# A minibinder against an Epilithonimonas sorting domain

The starting design is an 80-residue minibinder that lies along the strands of its target, a secretion system C-terminal sorting domain-containing protein from Epilithonimonas. All structures and binding outcomes here come from computation, not measurement.

Target sequence: MAIVKIFPNPVQDYVNIESEKNFIAYEIIDGSGKSILNKDFKSPKIDISNLKTGVYFIKLKSLSNETNVVKFIKK

Starting design: MKKLGEKTVETKYAPLHIELYEENGKPFYRIKVNGETFVAAADQPEIFAIVKIKGKRRIFVKRKKGSFEDLEVEDEIYKN

Structure prediction before any mutation:
Amino acid sequence: MAIVKIFPNPVQDYVNIESEKNFIAYEIIDGSGKSILNKDFKSPKIDISNLKTGVYFIKLKSLSNETNVVKFIKK
Amino acid sequence: MKKLGEKTVETKYAPLHIELYEENGKPFYRIKVNGETFVAAADQPEIFAIVKIKGKRRIFVKRKKGSFEDLEVEDEIYKN
Repeated sequence: MAIVKIFPNPVQDYVNIESEKNFIAYEIIDGSGKSILNKDFKSPKIDISNLKTGVYFIKLKSLSNETNVVKFIKK
Repeated sequence: MKKLGEKTVETKYAPLHIELYEENGKPFYRIKVNGETFVAAADQPEIFAIVKIKGKRRIFVKRKKGSFEDLEVEDEIYKN
């Protein structure tokens, strides 16, 4: 199973997801543990321009119902 | 993909059922906790899981590069 990479990190407006896996959904969770976005995965480029500065986590769910978790920093 | 081992790691909030696999020479874990399944690289520090337990989201993390035999898992909500 391939490692998931995100860039840039820190990120200002768009998070790019690099993986050999096919994801179907993502969820973004803020540094306090609050779920703030939960959407279908339709593009490896995710718009986060509306998020406040801080630490976030993204959960990426695959077709096989397995989830990868990656941390990013919104600047 | 070849399964190399499995163990249960206890934490303050839940047991983590962890399987070690190898695919194309690269080790990774499958982590089952509270009814959810996660995957993470086994050869570096990684976030293992974020899962809701008793109404709160918990984050489980491997903070050190280390072996499966000496695997340590911490829970945290990120700061820094």

The binder's fourth strand pairs with the target backbone at Thr67, through Thr37 and Val39. Binder residues Phe38, Ile47, Ile50 and Ile59 cover a surface built around target Phe57 and Val69. Binder Arg30, Glu36 and Arg57 form salt bridges with target Glu66, Lys59 and Glu27, respectively.

Each round mutates the template, meaning the best binder so far, and is compared with it.

## The salt bridges and the fifth strand

Round 1. Would arginine 30 to glycine, together with glutamate 36 to lysine, hurt how the binder sticks to the target?

Result: Yes, it is predicted to hurt badly. The model can no longer place the binder with confidence. Glycine cannot replace the third-strand salt bridge to target Glu66, and lysine puts a positive charge where Glu36 paired with target Lys59. Either loss could be responsible.

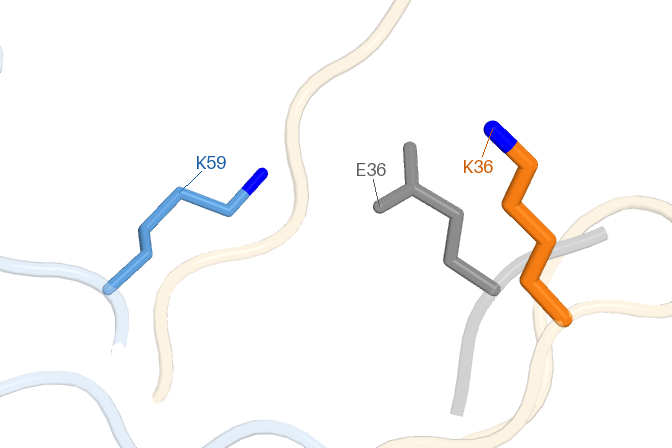
Glutamate 36 to lysine is overlaid on the template's pose near target Lys59, with the old side chain gray, the new one orange and the target residue blue. In every panel, a dashed line is a polar contact in that particular model; only those that persist from model to model count as bonds in the text.

Round 2. Does isoleucine 47 to proline strengthen binding?

Result: No, predicted binding gets much weaker. Ile47, in the fifth strand, rests against target Phe57, Val69 and Lys71, whereas the variant has no reliable pose. Proline offers less nonpolar reach and lacks a backbone NH, so it may disturb both packing and strand.

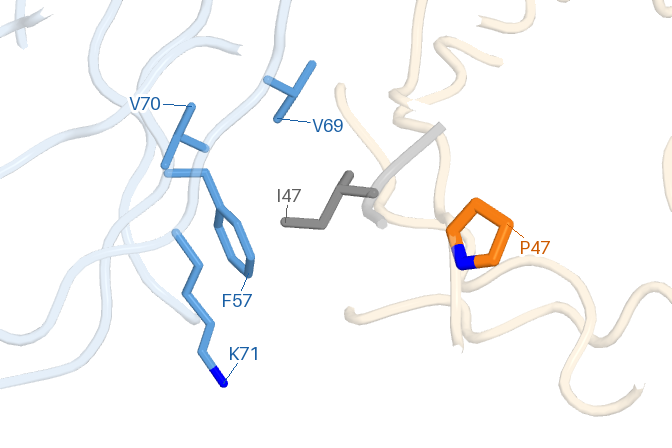
Isoleucine 47 to proline is overlaid on the template's pose beside target Phe57, Val69 and Lys71.

Round 3. Would one expect isoleucine 47 to aspartate to bind less well than the template?

Result: Yes, far weaker binding is expected. Again no dependable pose emerges. Although target Lys71 is nearby, a carboxylate suits Phe57 and Val69 poorly. Both substitutions suggest that the starting design needs a sizeable hydrophobic side chain here.

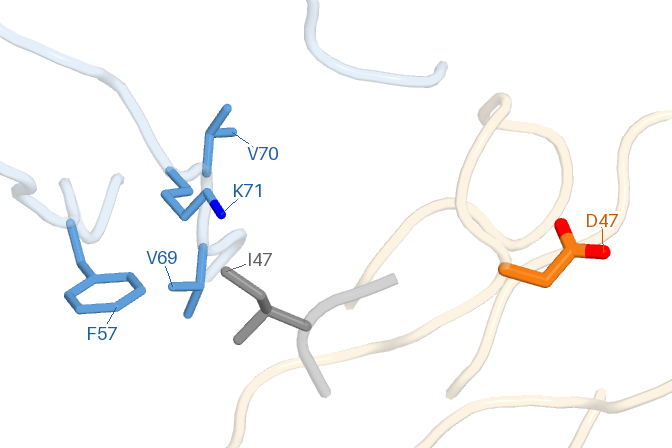
Isoleucine 47 to aspartate is overlaid on the template's pose beside target Phe57, Val69 and Lys71.

Round 4. After isoleucine 47 to proline and isoleucine 50 to valine, does binding go down?

Result: Yes, predicted binding drops sharply. In the template, Ile50 touches target Ile29, Phe57, Lys59 and Val69, but the variant's placement is too uncertain to compare contacts. Proline alone has the same effect, so this says little about valine.

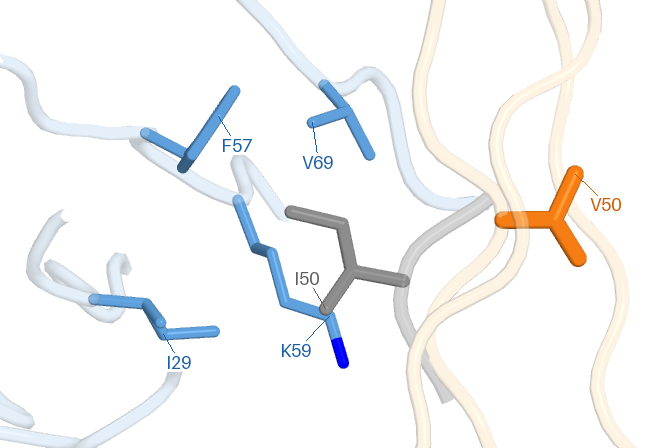
Isoleucine 50 to valine is overlaid on the template's pose among target Ile29, Phe57, Lys59 and Val69.

Round 5. Does binding get better or worse with glutamate 46 to tyrosine?

Result: Much worse, the model predicts. Loop residue Glu46 has no lasting target contact, while tyrosine leans on target Lys71, and binder Lys26 reaches target Ile3. However, binder Ile50 loses its packing against target Ile29 and Lys59. The ring may gain a peripheral contact at the expense of central ones.

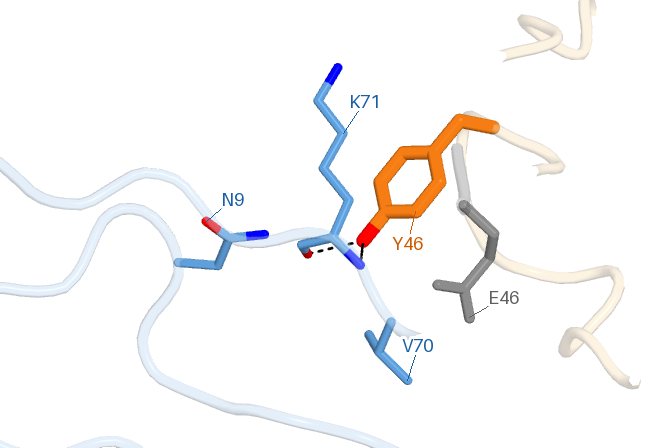
Glutamate 46 to tyrosine is shown near target Asn9, Val70 and Lys71, with the old binder overlaid on the new pose.

## The sixth strand and the central sheet

Round 6. Is it true that lysine 62 to valine would impair recognition of the target?

Result: Not true; recognition is predicted to improve. Neither residue touches the target consistently, yet new contacts appear elsewhere: binder Phe28 with target Ile3, Ile59 with target Gly31, and Asn80 with target Gly54. Valine favors strands and may steady the sixth, an indirect effect that the contacts cannot confirm. Val62 is carried forward in the new template.

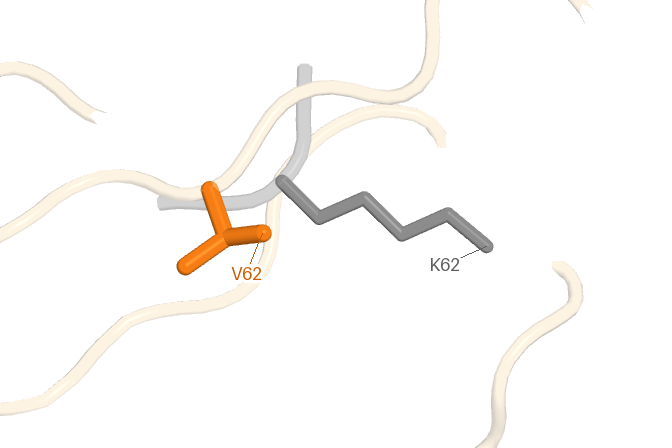
Lysine 62 to valine is shown with no target residue close enough to draw.

Round 7. Would phenylalanine 28 to tyrosine, with valine 39 to asparagine, hurt binding?

Result: Yes, it is predicted to hurt. Phe28, in the third strand, covers target Met1, Ala2 and Ile3, but tyrosine only grazes Ala2. Asn39 keeps the backbone hydrogen bonds to target Thr67 and Asn68, while trading valine's packing on Ala2 and Glu66 for a hydrogen bond to Glu66. Both mutations add polarity, and the lost nonpolar contact plausibly outweighs the new bonding.

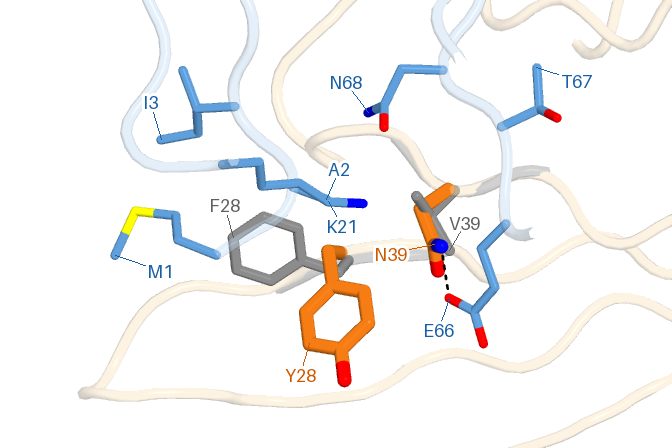
Valine 39 to asparagine and phenylalanine 28 to tyrosine are shown with target Met1, Ala2, Ile3, Glu66, Thr67 and Asn68.

Round 8. Does phenylalanine 38 to leucine, with phenylalanine 48 to methionine, strengthen binding?

Result: No, predicted binding is far weaker. In this template, fifth-strand Phe48 covers target Phe57, Val69 and Lys71, the patch that Ile47 held at the start. Methionine loses Val69, and Leu38 only brushes target Thr67 and Val69, where Phe38 sat firmly. Binder Ile50 also leaves target Lys59. Removing both rings probably leaves this surface underfilled.

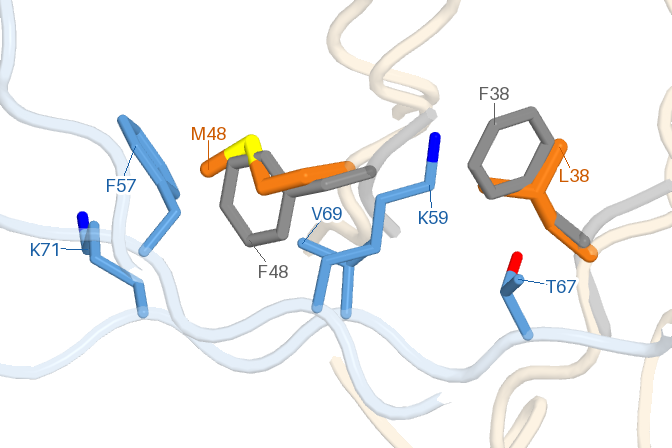
Phenylalanine 48 to methionine and phenylalanine 38 to leucine are shown against target Phe57, Lys59, Thr67, Val69 and Lys71.

Round 9. Would one expect phenylalanine 38 to leucine, with alanine 40 to methionine, to bind less well than the template?

Result: Yes, much weaker binding is expected. Leu38 keeps target Val69 but loses Thr67. Ala40 only skims target Ala2, whereas methionine reaches Val69, perhaps crowding out binder Phe48, which loses that contact. Despite gains at the edge, backbone hydrogen bonds from binder Val39 to target Asn68 and from Ile50 to target Lys59 disappear. Neither mutation is tested alone.

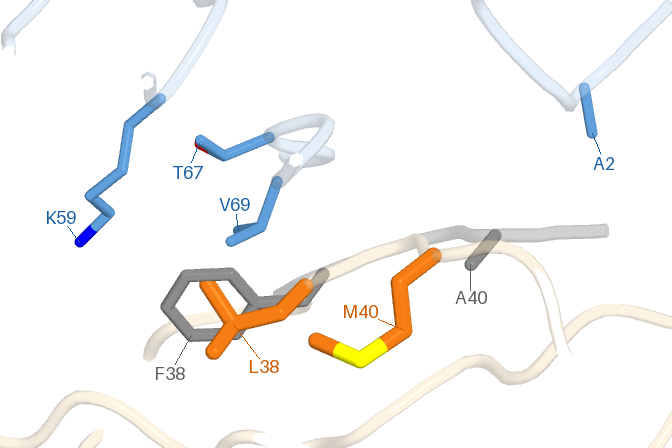
Phenylalanine 38 to leucine and alanine 40 to methionine are shown near target Ala2, Lys59, Thr67 and Val69.

## The binder's tail and the strand faces

Round 10. After asparagine 80 to aspartate, does binding go down?

Result: Yes, predicted binding falls. Asn80, the binder's terminal residue, sits on target Gly54 and hydrogen-bonds to the Val55 backbone. Aspartate keeps neither contact, and binder Arg57 and Ile59 lose their packing on target Gly33 and Gly31. A neutral amide can donate a hydrogen bond where a carboxylate cannot, which may explain the difference.

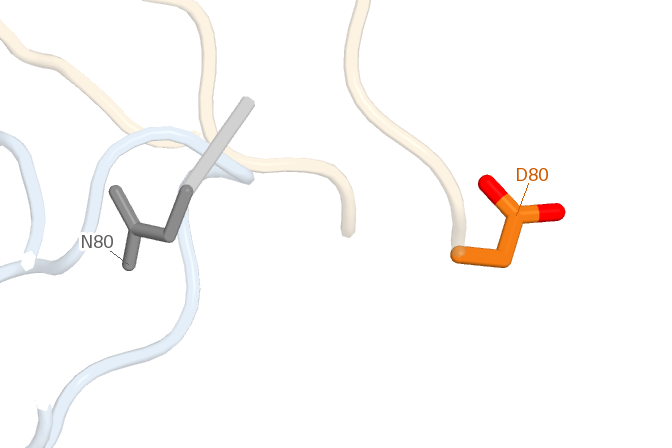
Asparagine 80 to aspartate is shown with the old binder overlaid on the new pose and no target residue close enough to draw.

Round 11. Does binding get better or worse with valine 39 to asparagine and asparagine 80 to leucine?

Result: Far worse, by prediction. Asn39 again swaps packing for a hydrogen bond to target Glu66. Leu80 still touches target Gly54 but, like aspartate, loses the bond to Val55. Binder Phe28 also leaves target Ile3, and Ile59 leaves target Gly31. The two mutations may loosen separate parts of the interface.

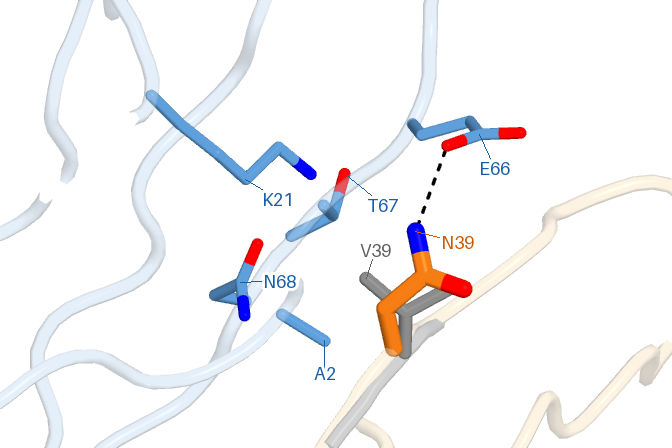
Valine 39 to asparagine is shown near target Ala2, Glu66, Thr67 and Asn68.

Round 12. Is it true that proline 27 to glutamate, with isoleucine 50 to valine, would impair recognition?

Result: Not true; better recognition is predicted. Third-strand position 27 has no persistent target contact before or after. Val50 gives up target Phe57 but keeps Ile29, Lys59, Val69 and the hydrogen bond from the backbone pairing at Lys59. These contacts do not explain the gain. Removing proline might regularize the strand, or valine might fit more easily, but neither can be credited alone. Both mutations join Val62 in the new template.

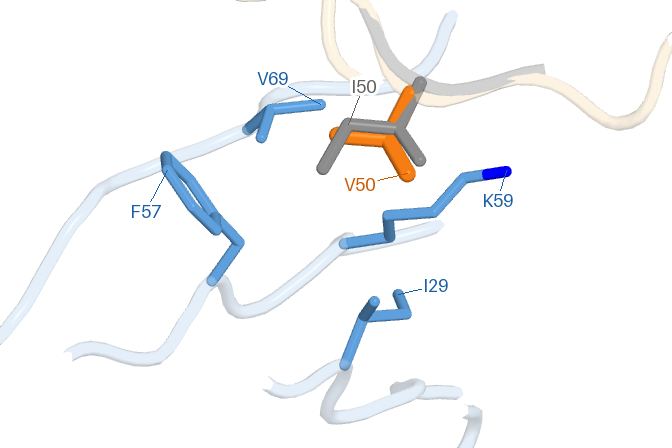
Isoleucine 50 to valine is shown among target Ile29, Phe57, Lys59 and Val69.

Round 13. Would valine 39 to isoleucine hurt binding?

Result: Yes, it is predicted to hurt. Isoleucine preserves valine's packing on target Ala2 and Glu66 and its backbone bonds to Thr67 and Asn68. Only the contact between binder Glu23 and target Met1 is lost, so the cause is unclear. Together with the asparagine variants, this suggests that size matters here as well as nonpolar character.

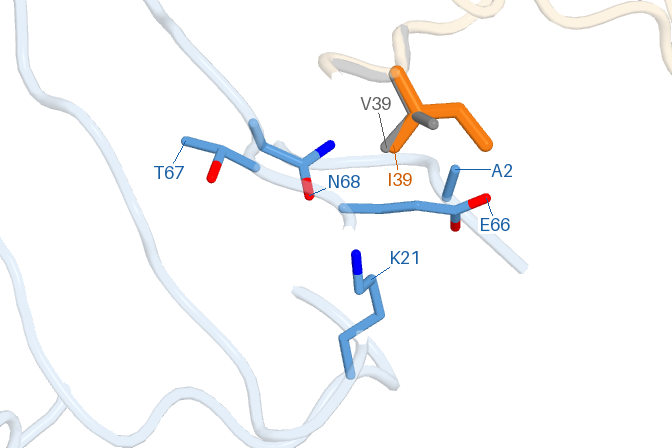
Valine 39 to isoleucine is shown near target Ala2, Glu66, Thr67 and Asn68.

Round 14. Does phenylalanine 38 to histidine, with isoleucine 77 to leucine, strengthen binding?

Result: No, predicted binding weakens greatly. His38 still meets target Thr67 and Val69, and Leu77, in the tail, settles on target Ser32, which isoleucine only brushes. Binder Arg57 loses its hydrogen bond to the backbone of target Gly33. These modest changes hardly explain so large a drop, though a smaller, more polar ring may suit Val69 poorly.

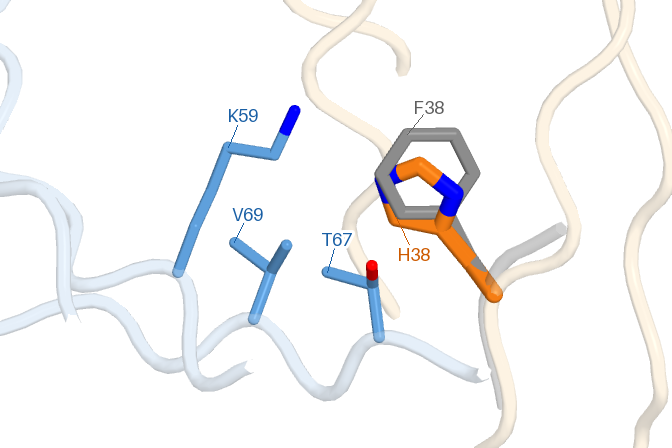
Phenylalanine 38 to histidine is shown beside target Lys59, Thr67 and Val69.

Round 15. Would one expect phenylalanine 38 to lysine to bind less well than the template?

Result: Yes, far weaker binding is expected. Lysine gives up the packing on target Thr67 and Val69 and brings a positive charge close to target Lys59. Binder Val39 loses target Ala2, and Val50 loses its packing on Lys59. Repulsion probably adds to the cost of removing the large nonpolar ring, a loss shared by every variant at this position.

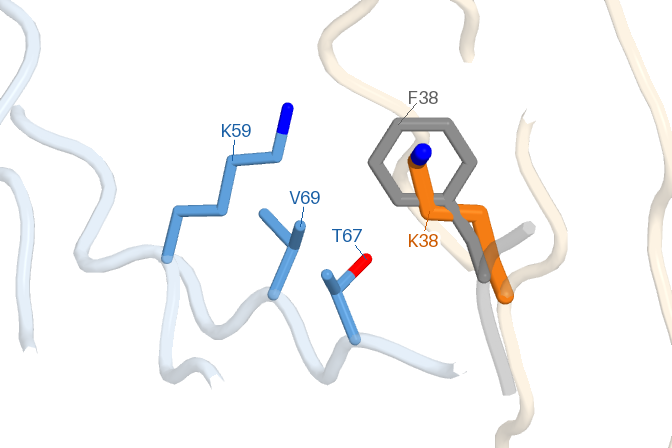
Phenylalanine 38 to lysine is shown beside target Lys59, Thr67 and Val69.

Round 16. After arginine 57 to lysine and isoleucine 59 to leucine, does binding go down?

Result: Yes, predicted binding falls steeply. In the sixth strand, lysine keeps the salt bridge to target Glu27 and the contact with Ile29, but loses arginine's packing and hydrogen bond at Gly33. Leu59 keeps target Phe57 but loses Gly31. Binder Tyr78 shifts toward target Ser32 and Gly33, abandoning Val55, Phe57 and its backbone bond to Gly31. Shape seems to matter along this loop even when charge and hydrophobicity are conserved.

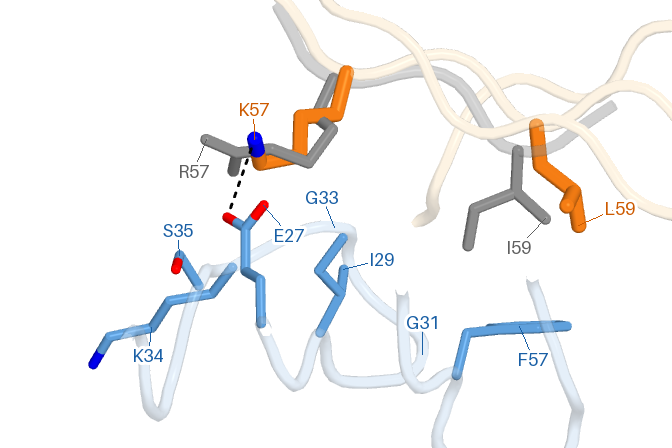
Arginine 57 to lysine and isoleucine 59 to leucine are shown with target Glu27, Ile29, Gly31, Gly33 and Phe57.

## What the target asks of a binder

The best design is the round 12 template, carrying lysine 62 to valine, proline 27 to glutamate and isoleucine 50 to valine. Its interface is modelled with confidence, and it is predicted to bind far better than the starting design.

Final design: MKKLGEKTVETKYAPLHIELYEENGKEFYRIKVNGETFVAAADQPEIFAVVKIKGKRRIFVVRKKGSFEDLEVEDEIYKN

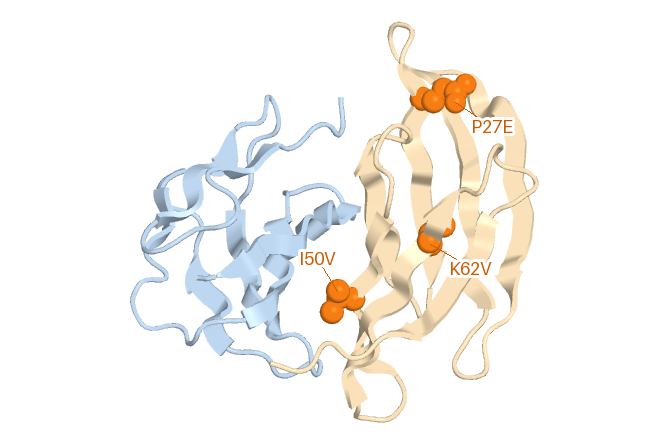
The whole final complex shows the target in pale blue, the binder in pale orange and the side chains that differ from the start as orange spheres.

The predictions favor a hydrophobic center over target Ile29, Phe57 and Val69, supplied by binder Phe38, Phe48, Val50 and Ile59. Phenylalanine is preferred at 38, and a compact valine at 39, where the binder's strand pairs with target Thr67. Binder Phe28 covers the target's first three residues, Tyr78 lies over target Gly31, Val55 and Phe57, and the neutral amide of Asn80 bonds to target Val55.

Around this center, the favored design matches charges: binder Arg30 with target Glu66, Glu36 with target Lys59, Glu46 with target Lys71, and Arg57 with target Glu27. Positions outside the interface count too, with valine preferred over lysine at 62.

The predictions argue against positive charge near target Lys59, proline or aspartate at binder position 47, tyrosine at 46, and smaller or more polar replacements for the interface rings. They also discourage gaining an edge contact at the cost of central packing or backbone hydrogen bonds.